The target was the glucosamine/galactosamine-6-phosphate isomerase domain-containing protein from Sar, possibly represented here by a single domain.

Target sequence: MKESNLPIDDNGLPVFDLALIGVGDDGHIGSLYPNREEVLEETKWVLPVDMKSPPSITLSLPVMKNSKKIVVAACGVSDKYPQGKSEGMRRAIVAAEETLQTFPAVGLRDVATWVMDKAAASKLGEEYN

Starting minibinder sequence: GNYYDVEMIVIKGGRVEPYVSYSNSLESMAELLRRVLERMFRDSNVEIEAEVHGDSVEVTIFKDGIPVFSKDLDFDDNNQ

Predicted structure:
């Protein structure tokens, strides 16, 4: 077996130096989609996700959250979406009623560094402007 | 005097740190990501590149000239 420099914490979870994550308009992060069991996983490191052909593989939410640095990036750079990801950022960062099942990105709300353009931030409220 | 237009926002722990950009949003996102990661890893002696490729930004982190991390962030994800 190759010797690894990947630290494991006291809970048996790997500690990555960086999780760099995008957010879909439905709130998915990695392949952790709304209304699915994968986003609720608490112990496994990696999950198969059978939503596409071929199936994808994703890190679990606990592993993402256990990273030393967590960066979520979002911007709408297309004329097709004039507000970009503004509703998605509102749901992820400030909407109190969203859950892991309704909008998975809320799982990173309090631990990530959120990087976004002006359009994506436009619905966050005056305290963020 | 400097001219500034707040086009980018970084939020951590509920705190907002505006950044000024003068380019289109995807190149601005690439530059902002590079600067944020550069600051996050300032004690790790790494070099960070962020390049726009179509509708994505490819982030690469080098240590001693060797790529040790690479990720494409796709900003045109099926309805974006």
């Amino acid at each position: 077996m190759k010797e690894s420099n990947l630290p494991i914490d006291d809970n048996g979870l790997p500690v990555f130096d960086l999780a760099l994550i995008g957010v879909g308009d439905d709130g998915h992060i990695g392949s952790l989609y709304p209304n699915r069991e994968e986003v609720l996983e608490e112990t496994k490191w990696v999950l198969p996700v059978d939503m596409k052909s071929p199936p994808s593989i994703t890190l679990s939410l606990p592993v993402m959250k256990n990273s030393k640095k967590i960066v979520v990036a979002a911007c709408g750079v297309s004329d097709k979406y004039p507000q970009g990801k503004s509703e998605g950022m509102r749901r992820a960062i400030v909407a109190a009623e969203e859950t892991l099942q309704t909008f998975p990105a809320v799982g990173l709300r309090d631990v990530a560094t959120w990087v976004m353009d002006k359009a994506a931030a436009s619905k966050l409220g005056e305290e963020y402007n | 005097g400097n001219y500034y237009d707040v086009e980018m926002i970084v939020i951590k722990g509920g705190r907002v740190e505006p950044y000024v950009s003068y380019s289109n949003s995807l190149e601005s996102m690439a530059e902002l990501l590079r600067r944020v990661l550069e600051r996050m890893f300032r004690d790790s002696n790494v070099e960070i590149e962020a390049e726009v490729h179509g509708d994505s930004v490819e982030v690469t982190i080098f240590k001693d000239g060797i790529p040790v991390f690479s990720k494409d962030l796709d900003f045109d994800d099926n309805n974006q």

All structures and effects on binding described here were predicted by computation, and none was measured.

## Mutant 1

Changing binder residues Ile9 and Ile61 to Val lowered the predicted affinity. In the first strand, Val9 kept the backbone hydrogen bond to target Met116 and the packing against Ala121, but no longer packed against Met116. Residue 61 only grazed target Leu18 in either form. Each mutation removed a carbon, and their effects could not be separated here.

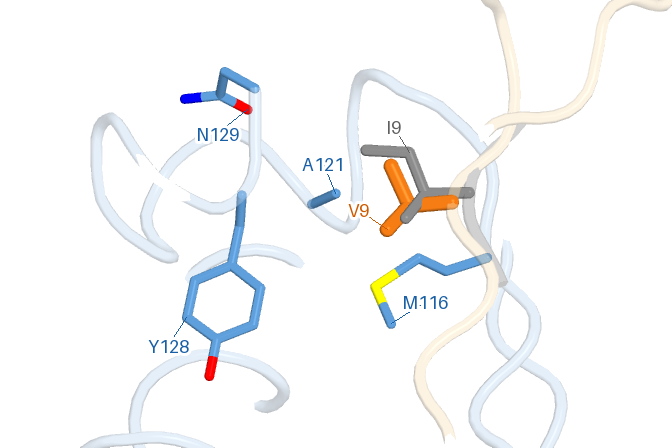
Ile9 to Val near Met116 and Ala121, with the old side chain gray, the new one orange and target residues blue. In every panel, a dashed line is a polar contact in that particular model; some don't hold up in repeat predictions, and the text doesn't count them.

## Mutant 2

Lys12 to Pro with Phe41 to Leu came out far behind in the prediction, with no reliable binding pose. Phe41, in the binder's helix, had packed against target Asp17, Leu18 and Lys69, a surface that leucine may be too small to cover. Lys12 had only brushed target Ala112 and Thr113, but proline lacks a backbone amide hydrogen and could have disrupted the strand.

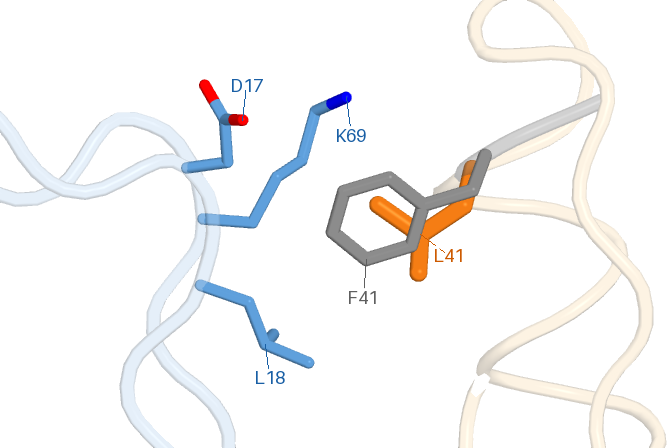
Phe41 to Leu beside target Asp17, Leu18 and Lys69.

## Mutant 3

With Leu32 to His and Val59 to Asp, predicted affinity was much lower and the complex could not be modelled with confidence. Leu32 had rested on target Val115, and Val59 on target Leu20. Both mutations put polar groups against hydrocarbon, where shedding water would probably go uncompensated.

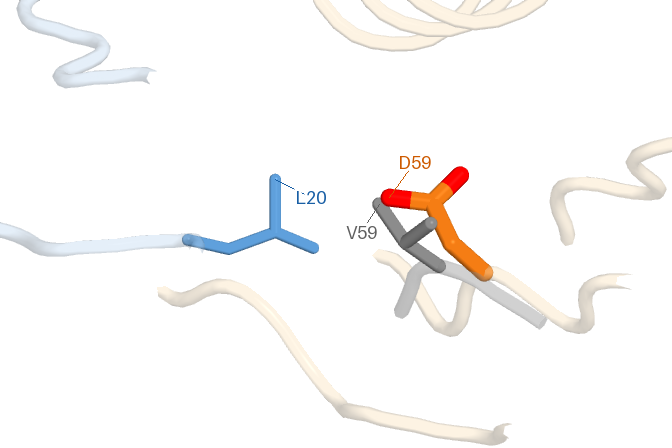
Val59 to Asp beside target Leu20.

## Mutant 4

Leu37 to Thr alone put the mutant far behind in the prediction and left its placement uncertain. The helical leucine had packed against target Leu18. Threonine is shorter and carries a hydroxyl group, so the result suggested that this position needed a substantial nonpolar side chain.

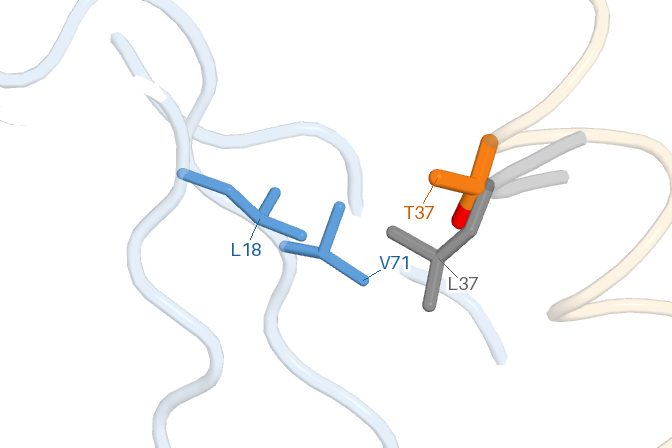
Leu37 to Thr near target Leu18 and Val71.

## Mutant 5

Combining Met8 to Ile with Phe75 to Ser gave a much lower predicted affinity and no dependable pose. Met8 had lain against target Asp117, while Phe75 extended from a binder loop over target Ala73, Ala74 and Cys75. Serine could hardly replace an aromatic ring on those small residues, although the branched isoleucine may also have fitted poorly.

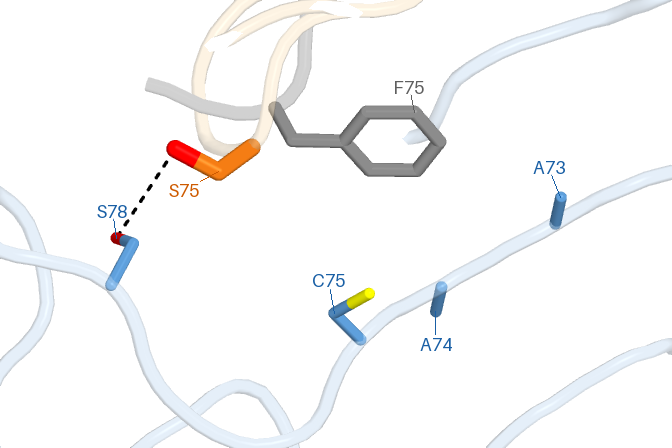
Phe75 to Ser near target Ala73, Ala74 and Cys75.

## Mutant 6

The mutant carrying Val10 to Ile and Leu73 to Ile came out behind in the prediction. Ile10 still brushed target Thr113 and Trp114, though no longer Val115, and Ile73 packed against target Leu20 as leucine had. Binder Asp77 even gained a salt bridge to target Lys85. These contacts did not readily explain the decline.

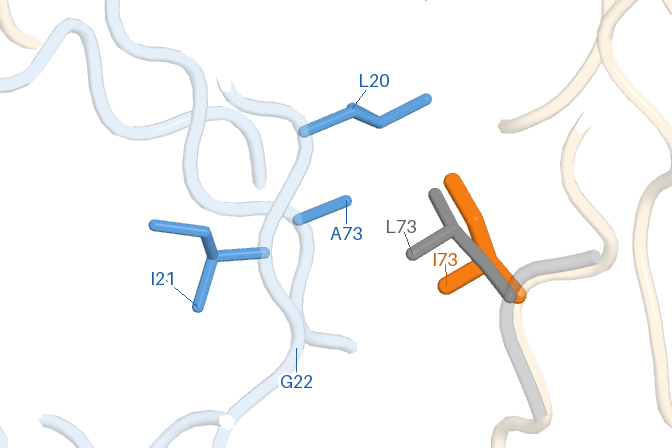
Leu73 to Ile near target Leu20 and Ile21.

## Mutant 7

Leu33 to Ala, Asn79 to Arg and Gln80 to Gly together lowered predicted affinity sharply, and no convincing complex emerged. Leu33 had packed against target Ala73 and Val115, whereas the two terminal residues had made only glancing contact with target Asp25 and Val23, respectively. Truncating the leucine was the likeliest cause, though it was not tested alone.

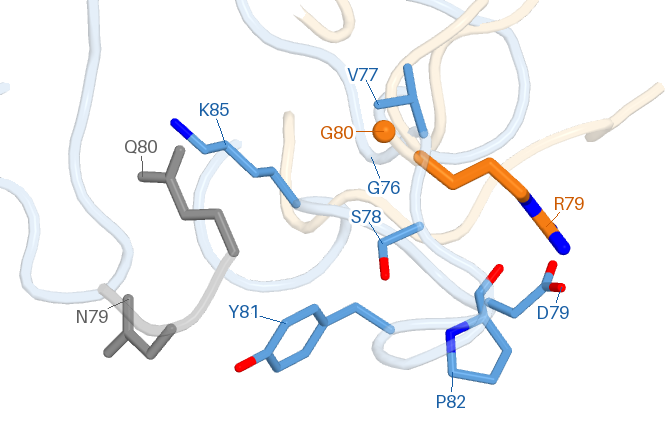
Asn79 to Arg and Gln80 to Gly, with the mutant overlaid on the parent's pose, near target Ser78, Asp79 and Lys85.

## Mutant 8

For Val6 to Ala with Lys71 to Leu, predicted affinity was lower and the pose was unreliable. Val6 had made no consistent contact with the target, and Lys71 had only grazed target Leu20. Such slight contacts left the result unexplained.

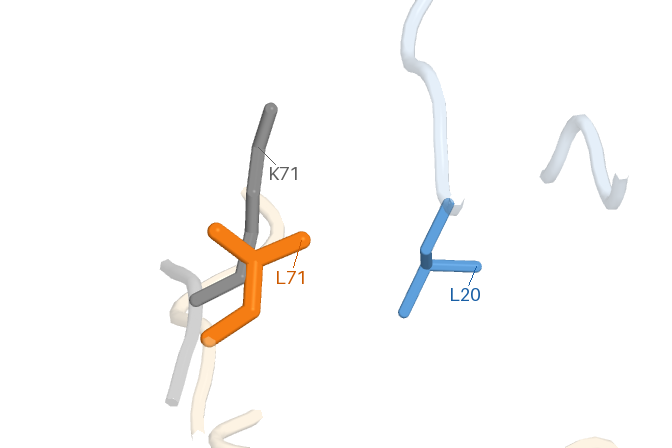
Lys71 to Leu beside target Leu20.

## Mutant 9

Glu7 to Ala, Val10 to Ile and Asp77 to Leu left predicted affinity essentially unchanged. Ala7 lacked the backbone hydrogen bond that Glu7 had made with target Lys118. Ile10, unlike the lightly touching valine, packed against target Ile93, Trp114, Met116 and Tyr128 and formed a backbone hydrogen bond with Trp114. Leu77 added packing against target Lys85.

Gains and losses may have cancelled. Ile10 had made none of this packing in mutant 6, so its role apparently depended on the accompanying mutations.

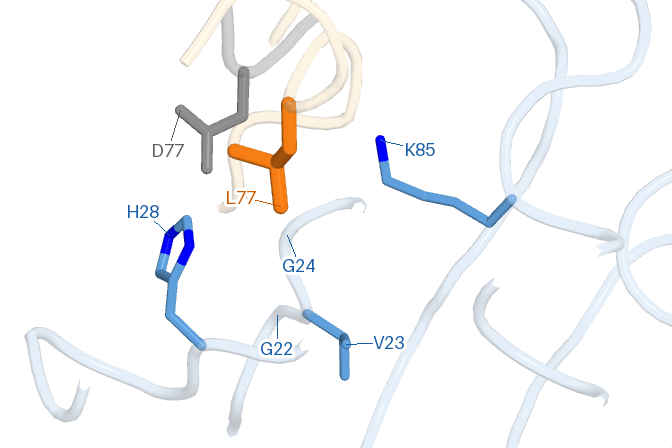
Asp77 to Leu near target Val23, His28 and Lys85.

## Mutant 10

Ser25 to Arg with Leu37 to Ile came out ahead in the prediction and became the parent sequence. Ser25, in the helix, had merely brushed target Cys75 and Asp117. Arginine formed salt bridges with target Asp79 and Asp117, hydrogen bonded to the Ser78 backbone and packed against Gly76. Ile37 preserved the packing on target Leu18, while binder Met29 and Asp55 gained contacts with target Ala73 and Val77, respectively.

A long, positively charged side chain reaching acidic partners offered the most plausible explanation, although it was not tested separately. Isoleucine, which is branched like threonine, was tolerated at position 37, suggesting that threonine's size or polarity had been the problem.

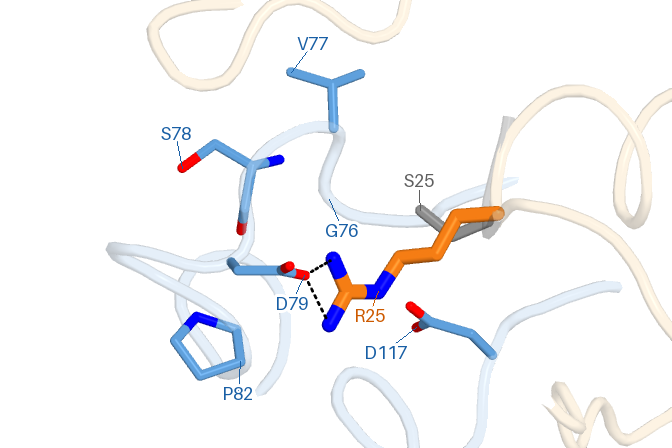
Ser25 to Arg among target Gly76, Ser78, Asp79 and Asp117.

## Mutant 11

On its own, Ile9 to Val came out level in the prediction and was not retained. Valine kept the backbone hydrogen bond to target Met116 and the packing against Met116 and Ala121, and binder Ile11 now also reached Met116. The extra carbon of isoleucine seemed dispensable. This cast suspicion on Ile61 to Val in mutant 1, although the parent sequence had since changed.

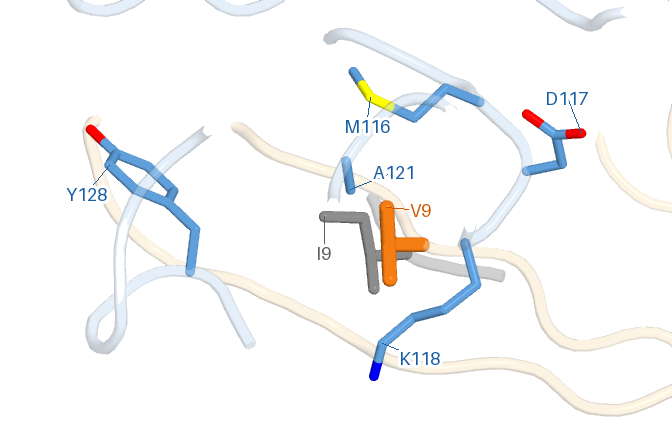
Ile9 to Val beside target Met116 and Ala121.

## Mutant 12

Predicted affinity was about the same after Asn78 to Asp, and the parent sequence was kept. Neither side chain engaged the target consistently from this binder loop, so the new charge had no steady partner. The backbone of binder Gln80 gained a hydrogen bond to target His28 without evident benefit.

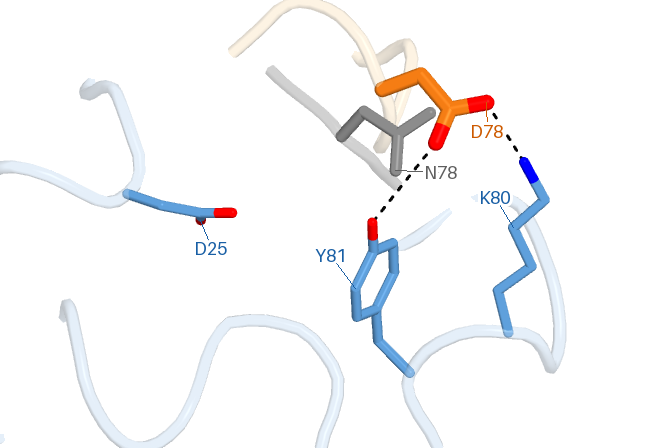
Asn78 to Asp with target Asp25, Lys80 and Tyr81.

## Mutant 13

Tyr4 to Arg and Phe69 to Val together came out behind in the prediction. Residue 4 made no lasting target contact in either form. Phe69 had packed against target Leu18 and Leu20, and valine lost both contacts. The uncovered hydrophobic patch probably outweighed new packing between binder Met29 and target Ala74.

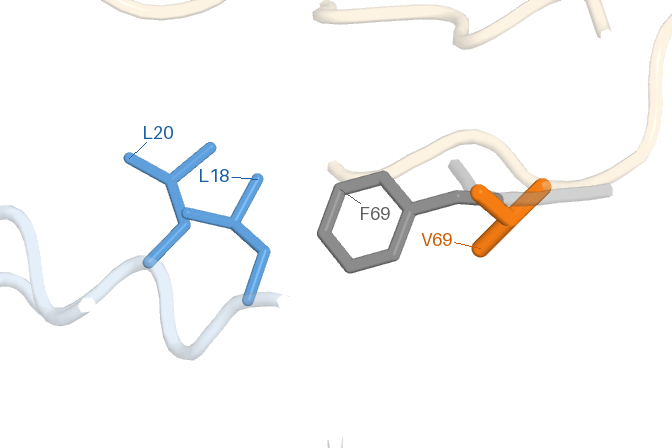
Phe69 to Val near target Leu18 and Leu20.

## Mutant 14

With Ile9 to Val, Pro18 to Arg and Ile37 back to Leu, predicted affinity was higher, and all three mutations entered the parent sequence. Pro18, in the second strand, had made no stable contact with the target. Arginine hydrogen bonded to the backbone of target Tyr128 and Asn129 and packed against Asn129. Val9 kept its backbone bond to target Met116 but packed only against Ala121, and Leu37 lay against target Leu18 as isoleucine had.

Since Ile9 to Val had been neutral alone and residue 37 kept the same partner, Arg18 was the probable contributor. Removing proline from a strand may also have helped.

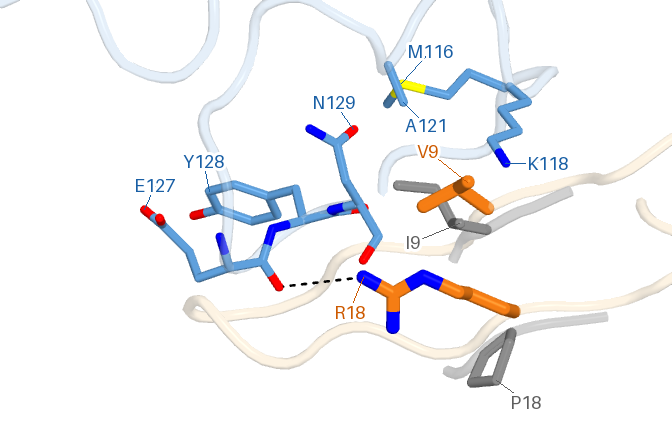
Ile9 to Val and Pro18 to Arg near target Met116, Ala121, Tyr128 and Asn129.

## Mutant 15

Leu32 to Val came out ahead in the prediction and was carried forward. Both side chains packed against target Val115, while binder Met29 lost its contact with target Met116. The contacts alone did not account for the gain, but a smaller nonpolar residue may have let the helix sit more comfortably.

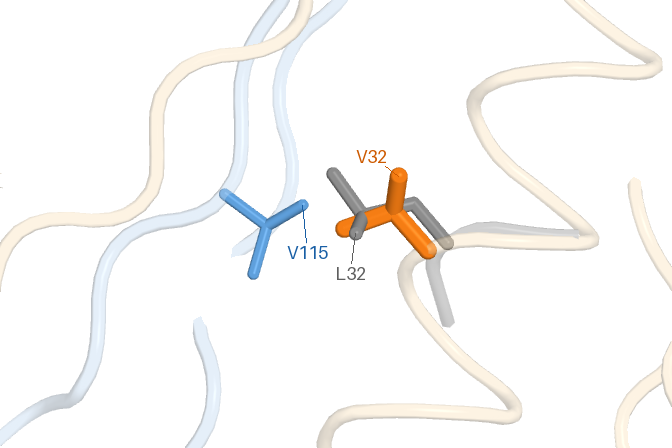
Leu32 to Val beside target Val115.

## Mutant 16

Glu7 to Asp, Met8 to Ser and Met40 to Leu gave a far lower predicted affinity. Asp7 retained packing and the backbone hydrogen bond with target Lys118, but lost the salt bridge that Glu7 made in the current parent. Ser8 only skimmed target Met116 and Asp117, where methionine had packed. Leu40 kept contact with target Lys69 but lost Val71 and Thr113.

Elsewhere, binder Arg25 lost its salt bridge to target Asp79, and packing shifted along the helix. All three replacements were shorter, so reduced reach was a plausible common cause.

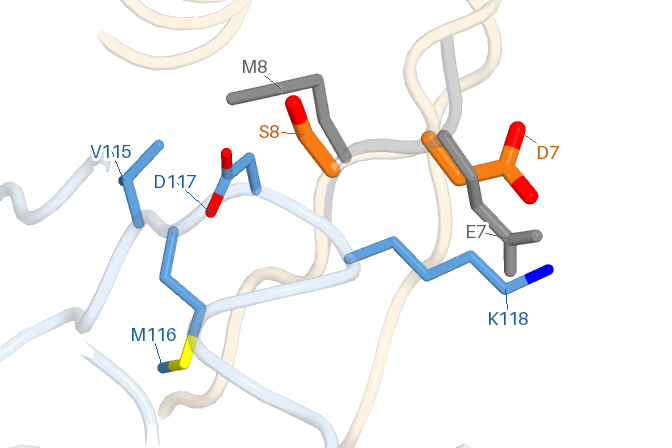
Glu7 to Asp and Met8 to Ser near target Met116, Asp117 and Lys118.

## Final design

Mutant 15 was the best overall. It carried Ile9 to Val, Pro18 to Arg, Ser25 to Arg and Leu32 to Val, and came out far ahead of the starting design in the prediction, with a confidently modelled interface.

Final sequence: GNYYDVEMVVIKGGRVERYVSYSNRLESMAEVLRRVLERMFRDSNVEIEAEVHGDSVEVTIFKDGIPVFSKDLDFDDNNQ

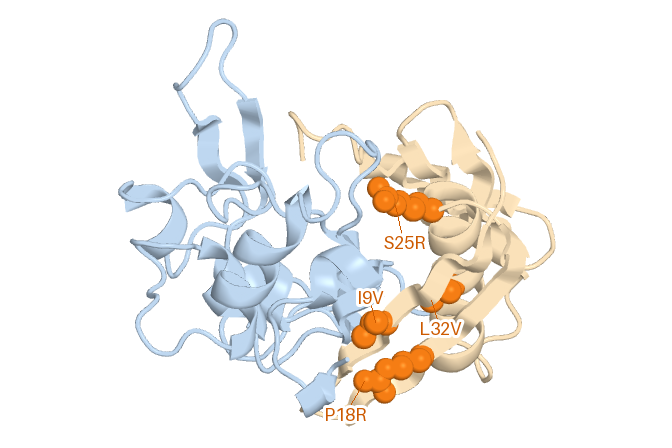
The final complex, with the target pale blue, the binder pale orange and side chains that differ from the start as orange spheres.

The predictions favored a binder whose first strand paired with the target, with residues 7, 9 and 11 making backbone hydrogen bonds to Lys118, Met116 and Trp114. Beside it lay a broad hydrophobic interface. Binder Met29, Val32 and Leu33 covered target Val115; Leu37, Phe41 and Phe69 covered Leu18; and Val59, Phe69 and Leu73 covered Leu20. Binder Phe75 spanned target Ala73 to Cys75. Valine was preferred to leucine at position 32, and either leucine or isoleucine suited position 37.

Around this core, the predictions favored long side chains: binder Arg25 for target Asp79 and Asp117, Arg18 for the backbone of Tyr128 and Asn129, and Glu7 for Lys118, with methionines at binder positions 8 and 40. They disfavored mutants that put polar groups into the hydrophobic interface, shrank its phenylalanines or introduced proline into the pairing strand, although most of that evidence came from combined mutations.